Student: Which surface of the target, 7,8-dihydroneopterin aldolase, does this minibinder cover?

The target sequence is MATYNVTVTGLEFYGHHGVSAAEREVGHWFAVDLDLLVVGNGPLTDELTDTVDYGAAARVAHEIGTSTSYRLVERLAQHMGEAVLAQFDLVQAVEITLDKLAPPVSVPVRSTGVRLVVTRTVE

The starting binder is SGGDDEDYVTLEELYEYIKEDFKIQVNNAPAGPAIQKVYDEAEEELDEFMENVDLDDEDAVAKLAAIGSKYGKRLRREIRRARQ

Co-folded model of the target and the binder:
Amino acid sequence: MATYNVTVTGLEFYGHHGVSAAEREVGHWFAVDLDLLVVGNGPLTDELTDTVDYGAAARVAHEIGTSTSYRLVERLAQHMGEAVLAQFDLVQAVEITLDKLAPPVSVPVRSTGVRLVVTRTVE
Amino acid sequence: SGGDDEDYVTLEELYEYIKEDFKIQVNNAPAGPAIQKVYDEAEEELDEFMENVDLDDEDAVAKLAAIGSKYGKRLRREIRRARQ
Repeated sequence: MATYNVTVTGLEFYGHHGVSAAEREVGHWFAVDLDLLVVGNGPLTDELTDTVDYGAAARVAHEIGTSTSYRLVERLAQHMGEAVLAQFDLVQAVEITLDKLAPPVSVPVRSTGVRLVVTRTVE
Repeated sequence: SGGDDEDYVTLEELYEYIKEDFKIQVNNAPAGPAIQKVYDEAEEELDEFMENVDLDDEDAVAKLAAIGSKYGKRLRREIRRARQ
């Protein structure tokens, strides 16, 4: 058994999340990074079934980002982490970094966002 | 804005939100003709929609939001290209 991280970086999606009704109606670009804490034999066996397919994990996050509408990006990130844990048994924890790109704020920023960790509950 | 005003938006509120959002995005972006072209096209289509909208159309908010989404997607692409 090895312990390692599987990552997805810079996954972009257009989503309808935000506190205001206008934001949810129009939508905005988001970017998400996933960092999956994996315990498995993939590094030892070179078998795809012994690890986590990062393309599949990316598709889970993308589907949630495009098919839901939340007020808080924290809630969206929590949902993504829960879904990854539910679908990939080898993942022990997921760190999600979720950013709204070019947010409508009056100061020059590239993004605003959240970073959170969802951990598998064993009991 | 506050969380208590967020379950409903009028056509005028949505129009003003879209215009302000795009203005902020362009002001925070590198200067360039491609970005300005998308912004100008967006402003023209938004203004034409508001001039011609049927106030009895129950889908008017959704139609205006779709225009905003279309140009928001295009604007982000051009801004990203300009930063690369």

Tutor: It covers the target's short helix from A21 to V26, strand residues E12, Y14 and W29, and the loop around A102 and P104, mainly using its own first and third helices. All structures and outcomes here are computed, not measured by experiment.

Student: Claim: the N28L, R76H variant and the starting design bind about equally. True or false?

Tutor: False; the variant is predicted to bind better and becomes the working design. On the first helix, N28 only grazes target V109, whereas leucine rests against target A102. On the third, histidine trades arginine's salt bridge to target E12 for a hydrogen bond and stays against target W29. Either substitution could be responsible.

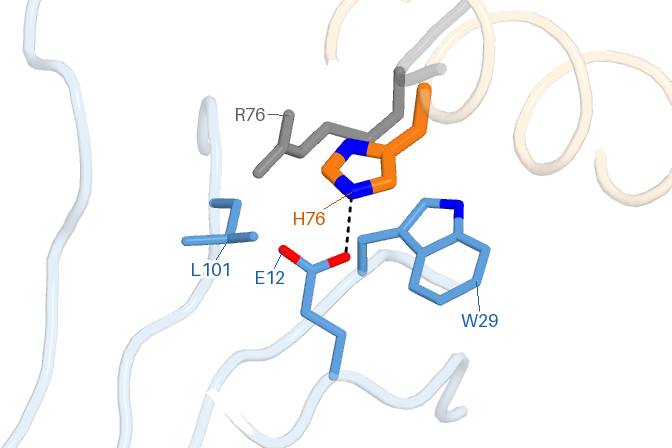
R76H beside target E12, W29 and L101, with the old side chain gray, the new one orange and target residues blue. Each close-up shows one of several predicted models, with close polar atoms joined by dashes; a bond that most other predictions lack is treated as absent in the text.

Student: Is binding better after D7A, Y8D and G68K?

Tutor: No, it is predicted to be far worse. In the opening loop, alanine loses D7's salt bridge to target R71, and aspartate loses Y8's faint touch on target A21. On the third helix, lysine replaces a barely involved glycine, meeting target V26 and hydrogen bonding to target H28 and the G27 backbone. But the binder shifts and loses contacts elsewhere, perhaps to make room.

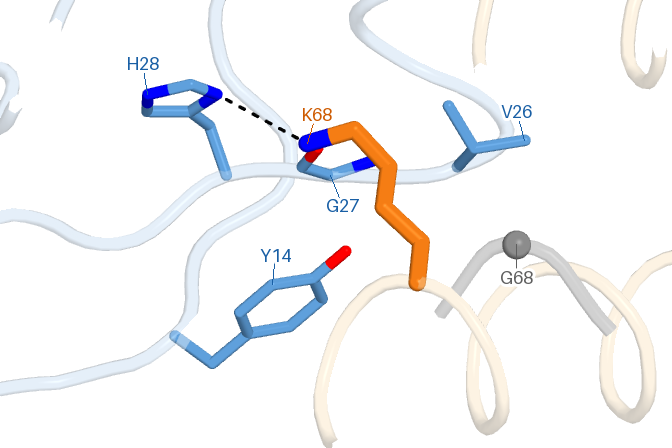
G68K with target Y14, V26, G27 and H28.

Student: Assess whether E6D, A65L and K73G are likely to gain or lose affinity.

Tutor: They are likely to lose a great deal. The shorter D6 keeps the salt bridge to target R71 but loses target V19 and R24. On the third helix, L65 touches target V26 alone, where alanine also meets E25. Glycine removes K73's contact with target Y14 and W29. Lysine's long hydrocarbon stem suits aromatic rings, and glycine tends to weaken helices, so that substitution is a plausible contributor.

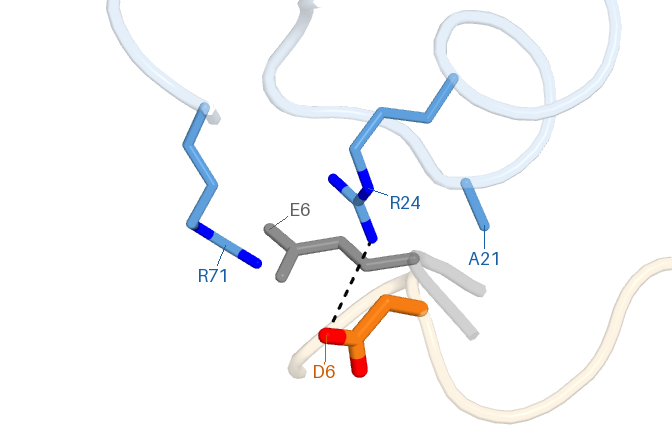
E6D with target A21, R24 and R71, the old binder laid onto the new pose.

Student: Claim: adding I24L, E51A and H76Y leaves binding about the same. True?

Tutor: False; predicted binding improves, and all three enter the working design. Leucine meets target P104 just as isoleucine does, and position 51, on the second helix, makes no lasting contact either way. Tyrosine gives up the hydrogen bond to target E12 but spreads across target W29, L101 and A102. A broad ring suits that nonpolar patch, making it the likeliest, though unproven, cause.

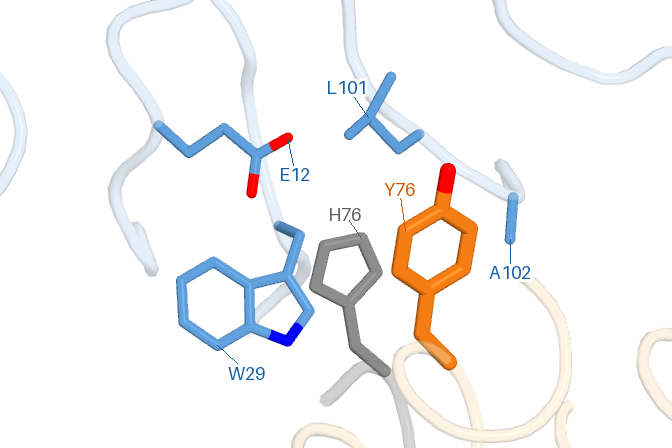
H76Y with target E12, W29, L101 and A102.

Student: Is binding better after L14A and G68A, or not?

Tutor: Not; the prediction is far worse. L14, on the first helix, rests on target A22, while alanine merely brushes target V26. A68 adds little contact. The binder shifts, and its S69 loses a hydrogen bond to the target V26 backbone. Both designs that enlarge G68 move the binder, hinting at tight space, although losing leucine could equally explain this one.

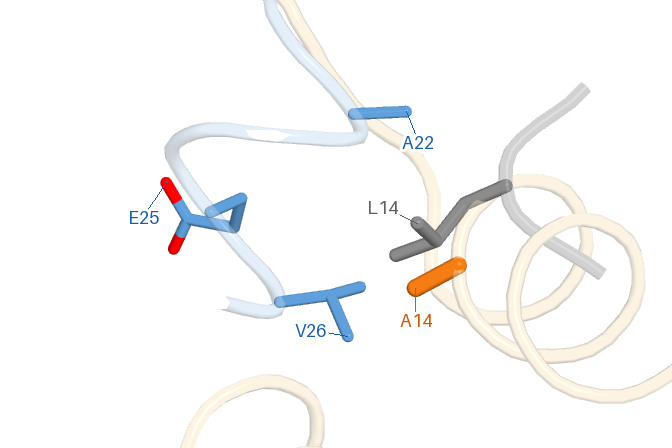
L14A with target A22, E25 and V26.

Student: Would V9F with G72L gain or lose affinity?

Tutor: It would probably lose. In the opening loop, phenylalanine keeps valine's contacts with target A21 and A22 and adds E25. On the third helix, leucine meets target Y14, where glycine only skims W29. Meanwhile, binder K73 and R77 lose interactions with target W29, and binder Y76 leaves target A102. The added bulk may disturb the neighbours' fit.

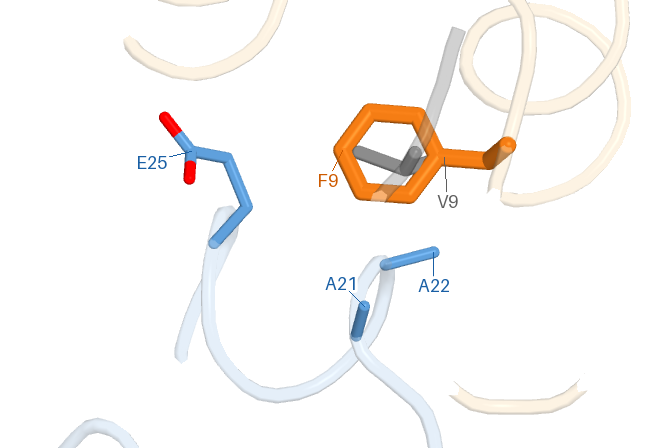
V9F with target A21, A22 and E25.

Student: Claim: the L28N variant and the working design bind about equally. True or false?

Tutor: False; the variant is predicted to bind better, so the working design regains its original asparagine. Both side chains touch target P108, but the amide also hydrogen bonds to the target backbone at V105 and V107, which leucine cannot do. This lone substitution suggests that a polar group suits the loop's edge. It also hints that R76H drove the earlier gain, though the surroundings have since changed.

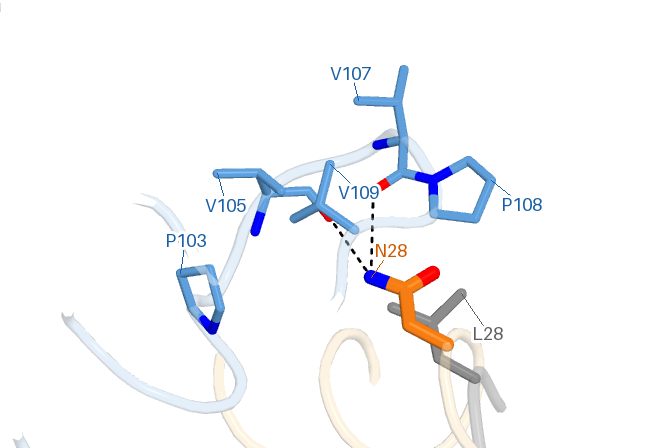
L28N with target P103, V105, V107, P108 and V109.

Student: Is binding better after S1G, G2D and S69T?

Tutor: Not better; it is predicted to be about unchanged, and the working design stays. The first two positions have no lasting hold on the target before or after. Threonine, like serine, sits against target Y14 and hydrogen bonds to the target V26 backbone. Keeping the hydroxyl probably preserves that role.

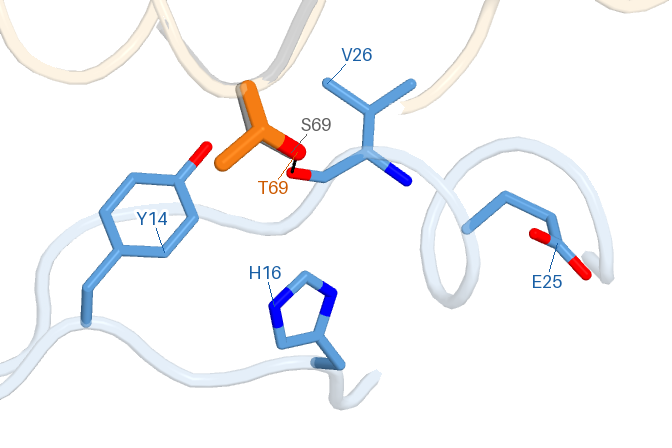
S69T with target Y14, H16, E25 and V26.

Student: Assess the likely effect of D7T, Y17E and K73L on affinity.

Tutor: A large loss is predicted. The variant has no reliable placement on the target, so its contacts cannot be read. In the working design, D7 pairs with target R24, the first helix's Y17 lies across target A22, E23 and V26, and K73 meets target Y14 and W29. Glutamate near target E23 could be repelled, but all three substitutions alter contacting residues.

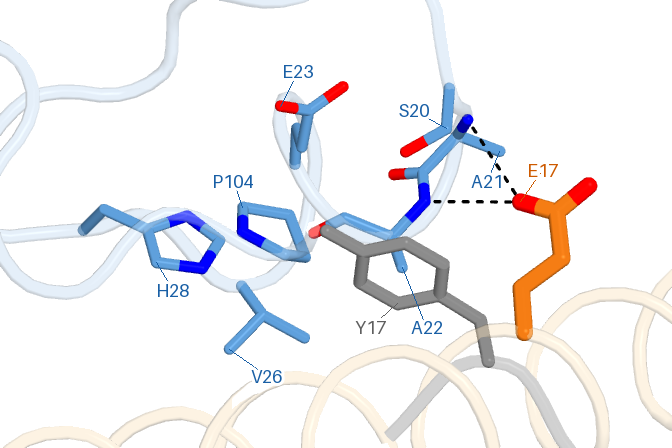
Y17E with target S20, A21, A22, E23, V26, H28 and P104.

Student: Claim: L24R with G72D makes little difference to binding. True or false?

Tutor: False; binding is predicted to improve, and both join the working design. Leucine touches target P104 and V105; arginine keeps P104 and hydrogen bonds to the V105 backbone. Aspartate hydrogen bonds to target Y14, which glycine hardly reaches. Each offers a polar partner to a polar target group, and their shares cannot be separated.

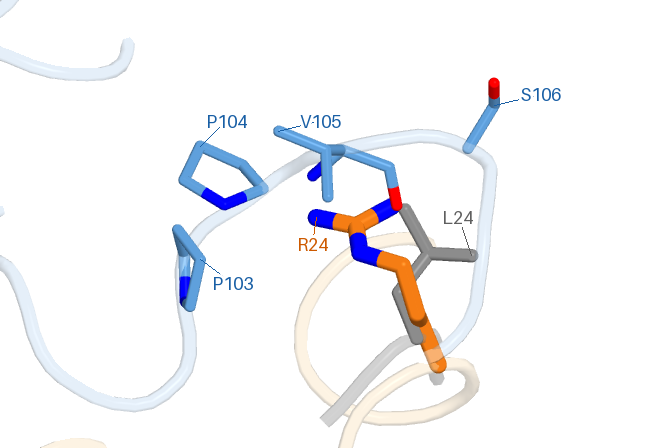
L24R with target P103, P104, V105 and S106.

Student: Is binding better after D21I, or not?

Tutor: Not; it is predicted to be worse. On the first helix, aspartate lightly touches target H28, A102 and P104, while isoleucine settles against P104. Binder R24 switches its hydrogen bond from the target V105 backbone to that of P104, and binder Y17 loses target P104. The branched side chain may displace neighbours that fit this loop better.

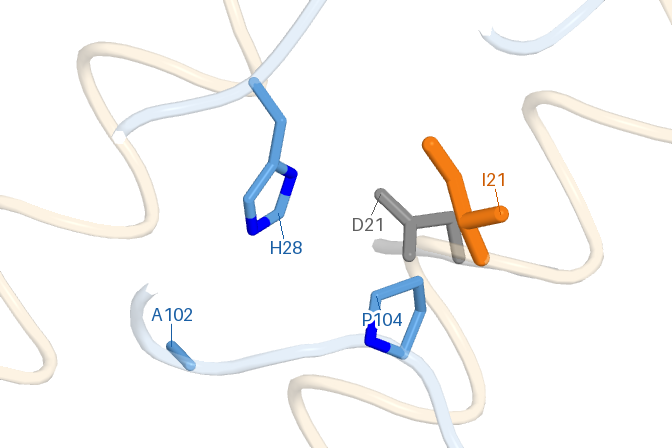
D21I with target H28, A102 and P104.

Student: Are I18R and K73V likely to gain or lose affinity?

Tutor: They are likely to lose heavily. Arginine retains the contact that I18, on the first helix, makes with target V26 and adds a hydrogen bond to its backbone. Valine, however, loses K73's contact with target Y14 and W29, presumably being too short. All three designs replacing K73 fare far worse, although each carries other substitutions.

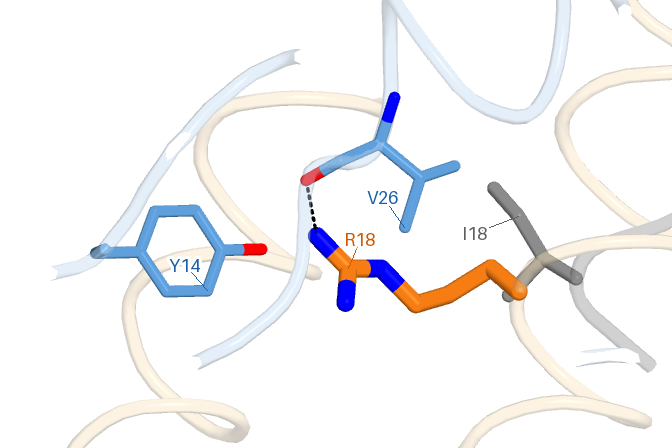
I18R with target Y14 and V26.

Student: Claim: the V9A, Y17A, R83Y variant binds about as well as the working design. True?

Tutor: False; it is predicted to bind worse. A9 loses target A21 and A22. A17 only brushes target A22, where tyrosine also covers E23, V26 and P104. At the third helix's end, Y83 keeps arginine's contact with target R110 without the like charge. Any relief there seems outweighed by the lost nonpolar contact.

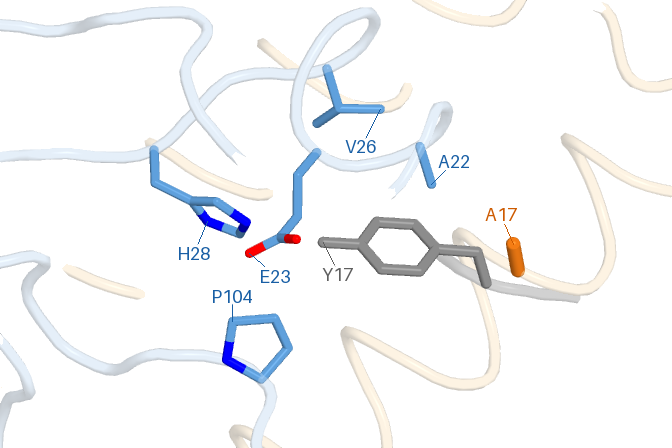
Y17A with target A22, E23, V26, H28 and P104.

Student: Is binding better after A65R?

Tutor: No, the prediction is worse. Alanine fits against target E25; arginine keeps that contact and adds a salt bridge, so the contacts do not explain the loss. Together with the poor design containing L65, it suggests that a small residue suits this position.

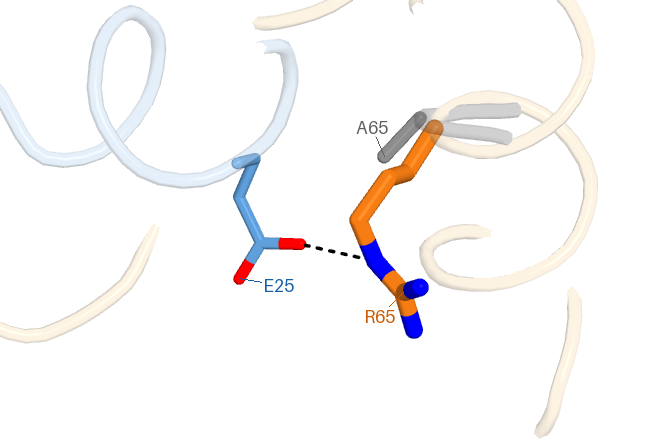
A65R with target E25.

Student: Assess whether Y8F, D72E and R80A gain or lose affinity.

Tutor: Likely neither; affinity probably holds, and the working design stays. Position 8 still just grazes target A21. The longer E72 trades the hydrogen bond to target Y14 for contact with Y14 and H28. Alanine removes R80's salt bridge to target E12, but binder R77, a turn along the helix, forms one instead, which may compensate.

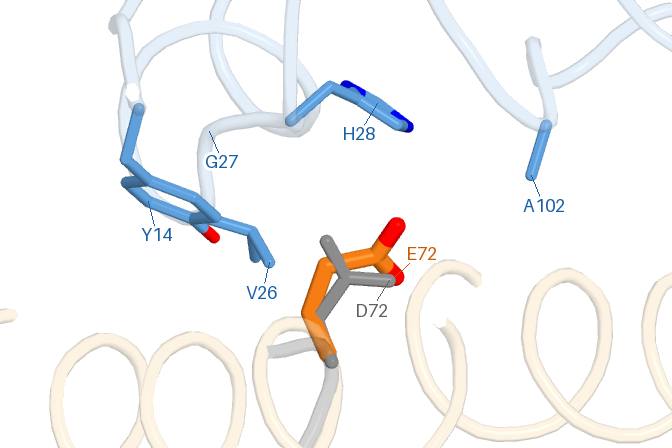
D72E with target Y14, V26, G27, H28 and A102.

Student: Claim: L14Y with R83G leaves binding about equal. True or false?

Tutor: False; predicted binding is far worse. Tyrosine keeps leucine's contact with target A22 and reaches E25, but binder V9 loses target A21 and A22, perhaps crowded out. Glycine removes both the contact and the like-charge pairing with target R110. Designs with a smaller or a larger residue at binder position 14 both suffer, though neither isolates it.

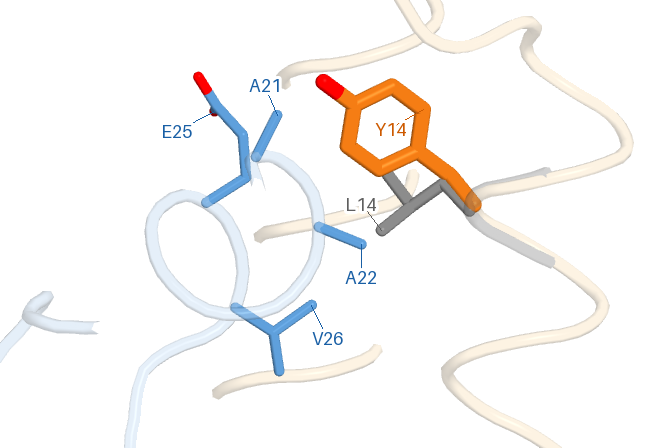
L14Y with target A21, A22, E25 and V26.

Student: Which design is best overall?

Tutor: The one carrying I24R, E51A, G72D and R76Y relative to the start. It is predicted to bind far better than the starting design, with a confidently modelled interface.

Its sequence is SGGDDEDYVTLEELYEYIKEDFKRQVNNAPAGPAIQKVYDEAEEELDEFMANVDLDDEDAVAKLAAIGSKYDKRLYREIRRARQ

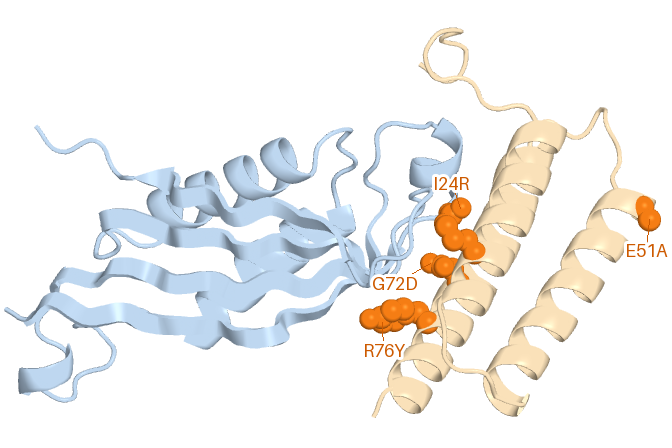
The final complex, with the target pale blue, the binder pale orange and side chains that differ from the start as orange spheres.

Student: So what does this target want from a binder?

Tutor: The predictions favor a snug, largely nonpolar cover for the target's short helix: binder V9, L14, Y17 and I18, with a small A65. For the target's aromatic strand residues, they favor a hydroxyl at binder position 69, an acidic side chain at 72, the long lysine at 73 and tyrosine at 76, with a nearby arginine for target E12. Along the target's P104 loop, they favor binder side chains able to hydrogen bond to backbone, such as R24 and N28, although N28 retains only its contact with target P108 in the final model.

They disfavor shrinking binder V9, Y17 or K73, resizing L14, enlarging A65 or G68, and putting isoleucine at 21. Of these, only A65R and D21I are seen alone, and both show that an added salt bridge or closer contact can still come with weaker predicted binding.